# Edits to a minibinder against a VCBS repeat-containing protein

The target was a VCBS repeat-containing protein from unclassified Synechococcales.

Target sequence: MNDTQATATIELAPINDRIWQLSGSGDFNNDNTTDLLWYNHNTGEIVTWSLENAAIKERAQFDSQQTDTQWQLQGSGDFDGNGTDDLLWIHTSQNQAAIWFMNGLSRTQPQAIIRQTMQAGQNLGAIADYNQDGKADLTWYTPTGQSETWLMNGNIVTQTLGLRSPDTSSSWQILG

Starting binder sequence: MTEKQIGKVIEMIIREVMNNPEIDPARIEYYVRESKDGKTHTFIAYVYYKGEKKYRLFRELRYLN

All structures, and all verdicts on whether an edit strengthened, weakened or maintained binding, were computed rather than measured.

## Round 1: K54R

The loop edit K54R was predicted to be tolerated. Neither lysine nor arginine made a lasting contact with the target, and the positive charge was conserved. Elsewhere, binder I14 stopped packing against target I10, at no evident cost. As the edit brought no advantage, the starting design remained the parent sequence.

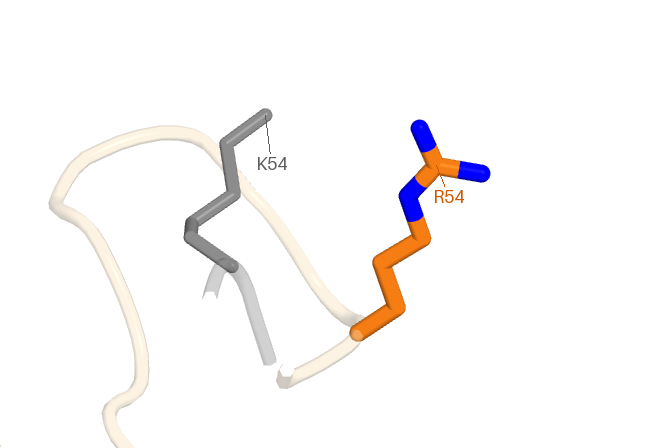
K54R, with the old binder laid onto the new pose, the old side chain in gray and the new one in orange; target residues, blue in close-ups, are too distant to be drawn here. Each close-up shows one of several predicted models, with close polar atoms joined by dashes; the description keeps to bonds found in a majority of the models.

## Round 2: E16Q

E16Q, in the binder's helix, was level with the parent sequence by the score and was not kept. The edit removed a negative charge while preserving side-chain size, and neither residue engaged the target steadily. The contact between binder I14 and target I10 was again lost, suggesting that this particular pairing mattered little.

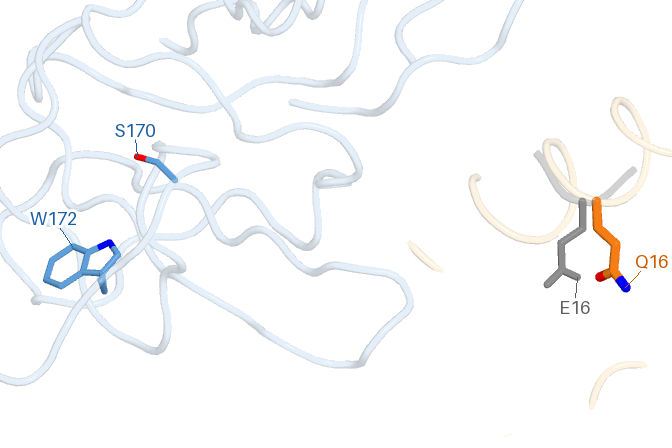
E16Q, shown with target S170 and W172.

## Round 3: E3A

E3A, near the start of the helix, was predicted to be neutral. The glutamate had formed a hydrogen bond to the backbone of target N53, whereas alanine only grazed target N32 and T34. That bond therefore appeared dispensable, perhaps because water can satisfy such polar groups about as well. The parent sequence retained E3.

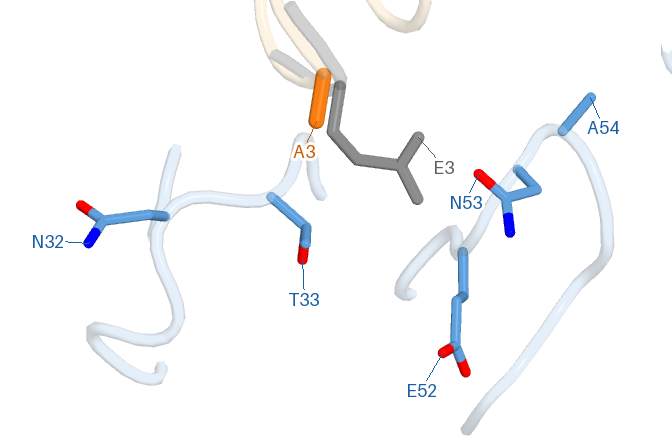
E3A beside target N32, T33, E52, N53 and A54.

## Round 4: E11N, E34W and E60D

The combination of E11N in the helix, E34W in the first strand and E60D in the third strand was inferior by the score and was dropped. In the parent sequence, binder E11 lay against target L22, G24 and L36 and hydrogen-bonded to target S25, while binder E34 and E60 had no stable partners on the target. The variant could not be placed reliably, so its contacts were unknown. Asparagine may have been too short to do the work of glutamate, but the three effects could not be separated.

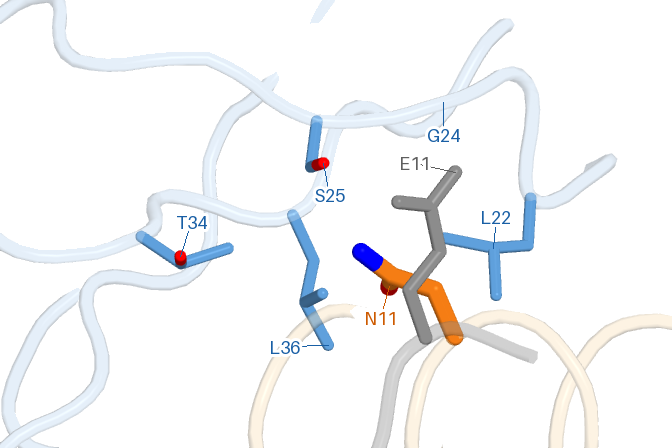
E11N, with the variant laid onto the earlier design's pose, among target L22, G24, S25, T34 and L36.

## Round 5: E11R

On its own, E11R was predicted to be damaging, and the parent sequence was retained. No dependable binding arrangement emerged for the variant. Glutamate had offered a short aliphatic stretch to target L22, G24 and L36, and a hydrogen-bond acceptor to target S25. Arginine is longer, oppositely charged and a hydrogen-bond donor, so it plausibly suited neither the space nor the polar partner. Here the loss could be assigned to binder position 11 alone.

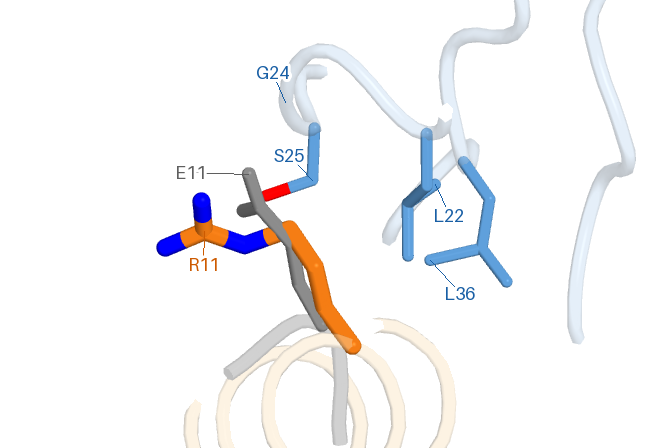
E11R with target L22, G24, S25 and L36.

## Round 6: E34T, Y55V and E60N

Together, E34T in the first strand, Y55V in a loop and E60N in the third strand were predicted to be tolerated. None of the original residues held a steady contact with the target, and among the replacements only T34 brushed it, at target D3. The edits were not carried forward. Tolerance at binder positions 34 and 60 pointed toward E11N as the problem in round 4, although the substitutions tested there were different.

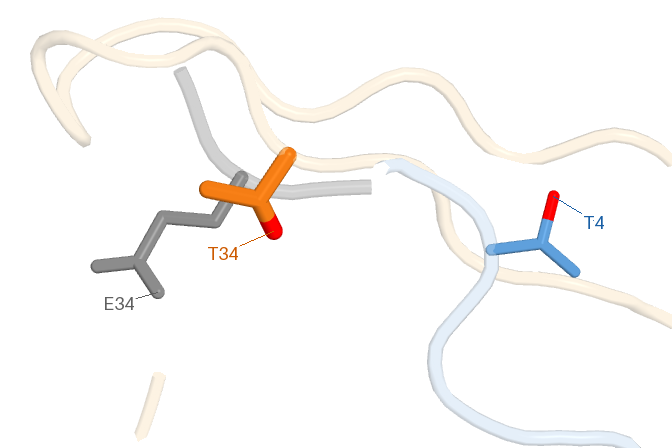
E34T near target T4.

## Round 7: G7E, N20S and Y31H

A variant carrying G7E in the helix, N20S in a loop and Y31H in the first strand was inferior to the parent sequence by the score and was discarded. Binder G7 had made glancing contact with target T34, L36 and L51, binder Y31 had rested on target T7, and binder N20 had no consistent partner. The modelled placement of the variant was too uncertain to interpret. A glycine facing the target can let a helix approach closely, so glutamate may have crowded the site and put a charge beside the leucines. A contribution from the other edits remained possible.

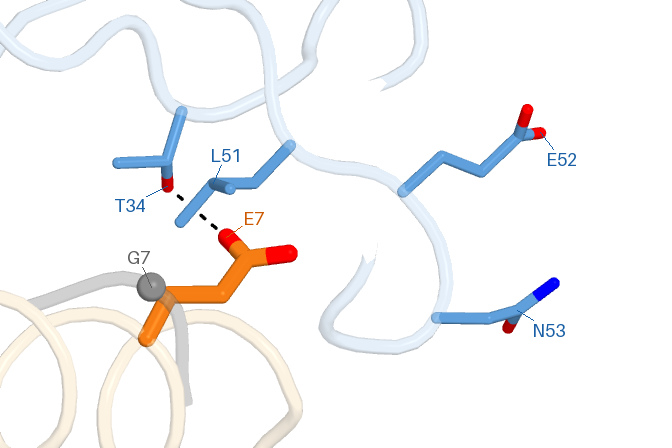
G7E alongside target T34, L51, E52 and N53.

## Round 8: Q5E

The helix edit Q5E left the score essentially unchanged and was not adopted. Neither glutamine nor glutamate interacted persistently with the target, which probably explained why an extra negative charge was accommodated at this point on the helix.

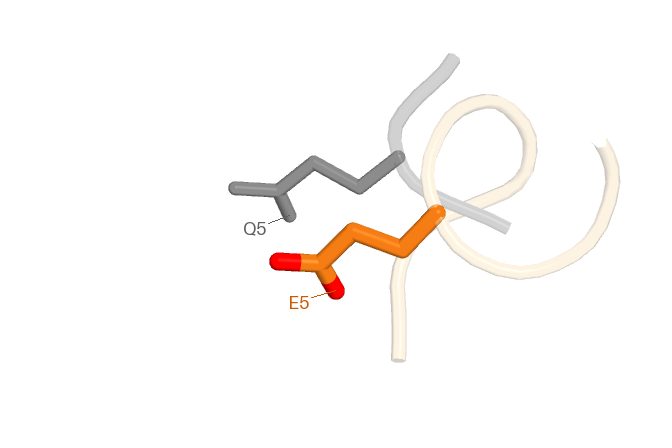
Q5E, with no target residue near enough to be drawn.

## Round 9: I28S, E29L and K53G

The first-strand edits I28S and E29L, made with the loop edit K53G, were predicted to be damaging and were not kept. Binder I28 had paired backbone to backbone with target I10 and set its side chain against target L12. Binder E29 had only skimmed target A8 and T9, and binder K53 had no lasting contact. The variant gave no trustworthy model of the complex. Serine can form the same backbone bond as isoleucine, but it offers little nonpolar surface and favors strands less. I28S was thus a plausible cause, though it was not tested alone.

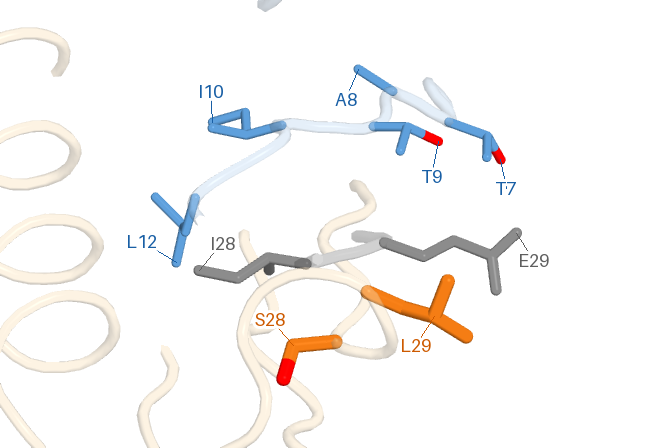
I28S and E29L, with the variant laid onto the earlier design's pose, beside target T7, A8, T9, I10 and L12.

## Round 10: E11A, I28W and E29D

By the score, E11A combined with I28W and E29D was inferior, so the parent sequence stood. The binder's position on the target was unresolved, leaving only the old contacts to reason from. Alanine at helix position 11 could not reproduce the side-chain hydrogen bond to target S25. In the strand, tryptophan may have been too bulky for the space next to target L12, and aspartate generally favors strands poorly. Any of these changes could have contributed.

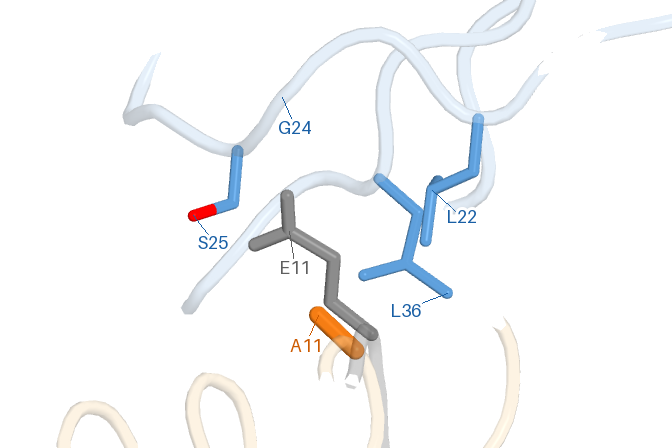
E11A among target L22, G24, S25 and L36.

## Round 11: V32T, Y55W and R62Y

V32T in the first strand, Y55W in a loop and R62Y in the third strand were jointly predicted to be tolerated. Threonine, which is branched like valine, kept the backbone pairing with target A6 and also packed against that residue. Binder positions 55 and 62 stayed out of steady contact. Further packing appeared between binder I14 and target L12, and between binder P25 and target N16. These additions brought no predicted benefit, and the edits were left behind.

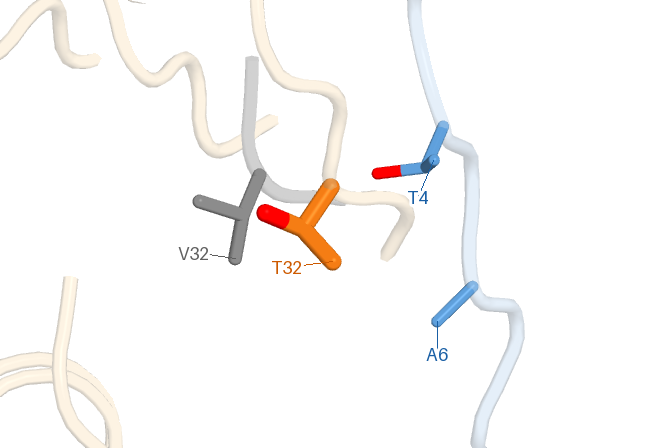
V32T with target T4 and A6.

## Round 12: E3P, E11V and I28T

The set E3P, E11V and I28T was far inferior by the score and was rejected. No reliable pose was obtained. Valine lacked the polar tip with which binder E11 had reached target S25, and threonine offered less nonpolar surface than binder I28 had presented to target L12. Proline removed the side chain that bonded to target N53 and may have disturbed the start of the helix. Since E3A had been tolerated, loss of that bond alone was an unlikely explanation. Weakening the helix and strand contacts at once might have accounted for the size of the drop.

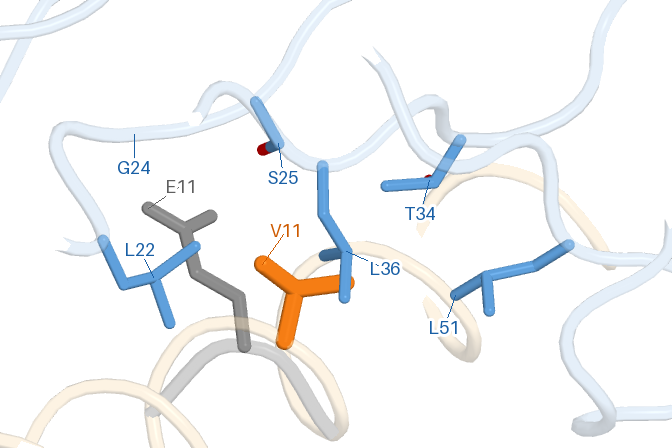
E11V, with the variant laid onto the earlier design's pose, near target L22, G24, S25, T34, L36 and L51.

## Round 13: E29K

The first-strand edit E29K was predicted to be advantageous, and the variant became the parent sequence. Glutamate had lightly touched target A8 and T9, and lysine made similarly faint contact with these and with target T7. The clearer changes lay nearby, where binder P25, I28 and V32 gained packing against target R18, I10 and A54, respectively. Meanwhile, binder A26 lost its backbone bond to target A13, and binder R27 ceased packing against target T9 and E11.

The lysine's own contacts did not explain the gain. The charge reversal may have suited the target's overall acidity, or allowed the strand to settle differently.

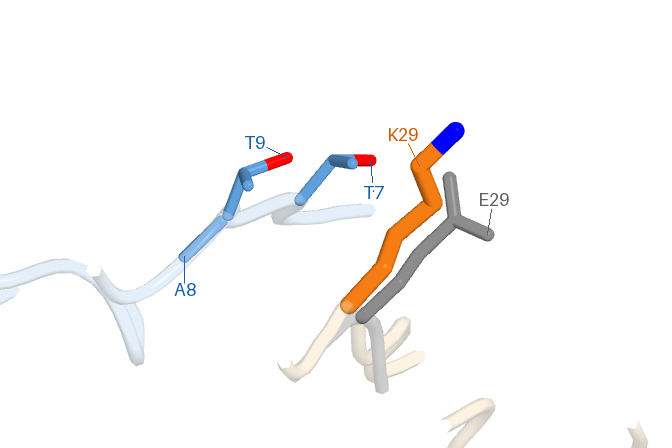
E29K next to target T7, A8 and T9.

## Round 14: R15K, E22D and P25A

Added to the E29K background, R15K in the helix, E22D in a loop and P25A in the first strand were comparable to the parent sequence by the score. Binder R15 had packed against target L22 and hydrogen-bonded to its backbone, whereas lysine scarcely reached it. At binder position 25, packing against target R18 gave way to a slight touch on target L12. Binder position 22 had no steady contact in either form, and the backbone of binder N20 lost its bond to target R18. These losses were either inexpensive or offset within the set, and the variant was not retained.

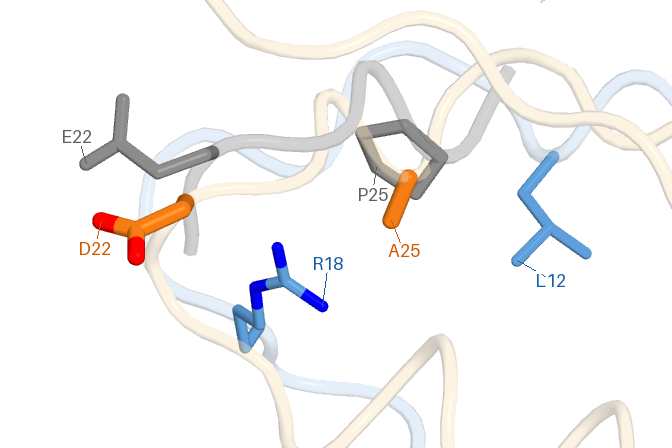
P25A and E22D with target L12 and R18.

## Round 15: E16D, P25A and Y48R

E16D in the helix, P25A in the first strand and Y48R in the second strand were together far superior by the score, and all three joined E29K in the parent sequence. Binder A25 packed against target A13, where proline had leaned on target R18. Binder positions 16 and 48 made no stable contact before or after. Elsewhere, binder E3 gained packing with target E52 and N53, as did binder I6 with target A54. Binder I28 and V32 lost their packing against target I10 and A54, respectively, and binder Y30 lost its hydrogen bond to the backbone of target A54.

Replacing proline restores a backbone NH and relaxes a conformational constraint, which may have helped the strand lie along the target. However, P25A had brought no net gain with different companions in round 14. The benefit could therefore be assigned only to the combination, and the direct contacts did not account for its size.

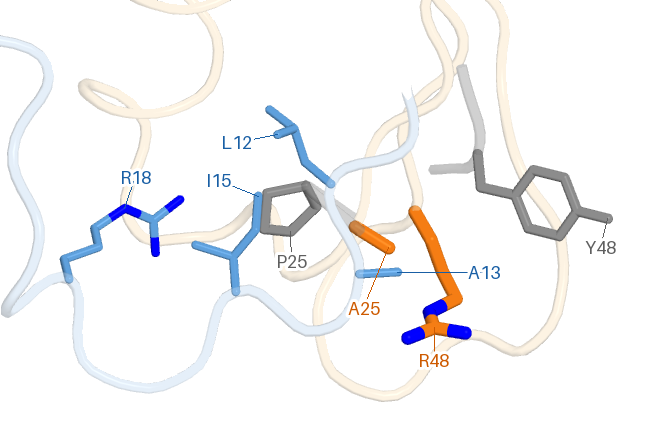
P25A and Y48R, shown with target L12, A13, I15 and R18.

## Round 16: K8L

In the new parent sequence, the helix edit K8L was predicted to be tolerated. Lysine had hydrogen-bonded to target S25, while leucine made only marginal contact with target S25 and T34. Binder K8 and E11 shared that serine as a partner, but the bond from K8 appeared expendable. With no gain from leucine, K8 was kept.

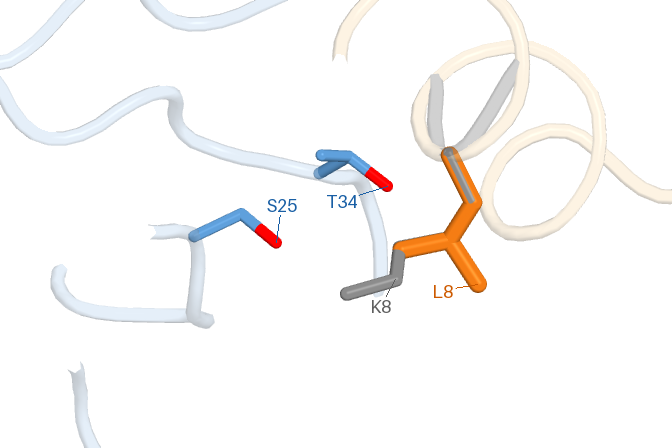
K8L beside target S25 and T34.

## Round 17: I6M

I6M, also in the helix, was neither superior nor inferior by the score and was not adopted. Isoleucine had packed against target A54, whereas methionine just brushed target N53. Binder E3 also lost its packing against target N53. Both lost contacts had appeared in round 15, so they were probably not the main source of that round's improvement.

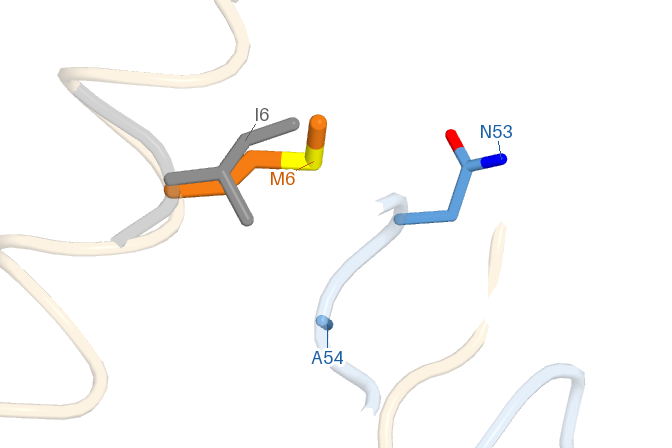
I6M near target N53 and A54.

## Round 18: E3N, M18A and V32H

The helix edits E3N and M18A, with V32H in the first strand, were predicted to be damaging and were discarded. Binder N3 preserved the bond to the backbone of target N53 and the packing against target E52, but no longer packed against target T33 or N53. Binder A18 kept the backbone bond to target R18 while losing methionine's packing against target I15 and W38. Binder H32 lacked even valine's light contact with target T7. In addition, binder R15 stopped packing against target L22, and the backbone of binder V17 lost its bond to target R18.

Uncovering the nonpolar patch at target I15 and W38 seemed the likeliest cause, since binder positions 3 and 32 had accepted other substitutions. M18A was not tested separately, however.

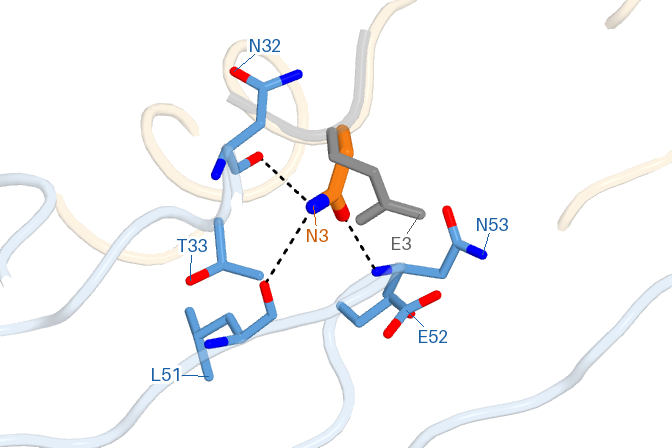
E3N among target N32, T33, L51, E52 and N53.

## The resulting design and what the predictions favor

The best design was the round 15 variant, which carried E16D, P25A, E29K and Y48R. It was far superior to the starting design by the score, and its interface was modelled with confidence.

Final binder sequence: MTEKQIGKVIEMIIRDVMNNPEIDAARIKYYVRESKDGKTHTFIAYVRYKGEKKYRLFRELRYLN

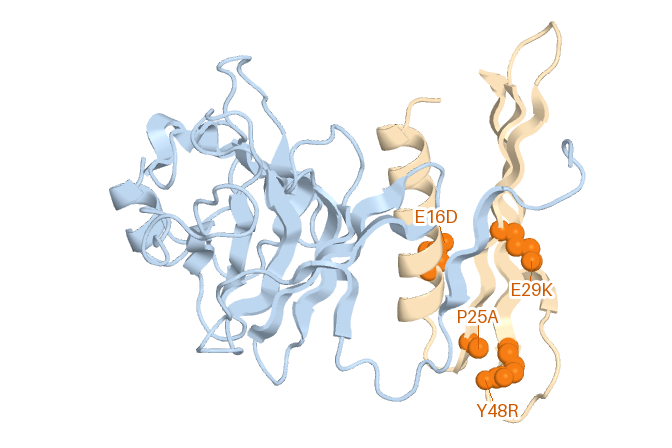
The whole final complex, with the target in pale blue, the binder in pale orange and the side chains that differ from the start as orange spheres.

The predictions favor a binder that pairs a strand with the target's N-terminal segment and lays a helix over the adjoining nonpolar surface. In the final model, the backbones of binder D24, A26 and I28 bonded to those of target I15, L12 and I10, respectively, and binder Y30 paired with target T7 and A8. Positive side chains suited this strand: binder R27 and R33 formed salt bridges with target E11 and D3, and E29K was the only edit predicted to be advantageous on its own. Alanine at binder position 25 was favored in combination with D16 and R48.

On the helix, the models support nonpolar side chains at binder I10, against target L51 and A54, and at binder I14 and M18, around target W38, although I10 and I14 were never varied. They favor glutamate at binder position 11, where it reached target S25 and lay against target L36. Backbone groups at the end of the helix and in the following loop held target R18. Binder positions 3, 6 and 8 each accepted a substitution, as did several positions outside the interface.

The clearest edit to avoid is E11R, and every other variant that replaced binder E11 was also inferior. On the weaker evidence of combined edits, the predictions also disfavor a large charged residue at binder G7, a small polar or very bulky residue at binder I28, and a shortened side chain at binder M18.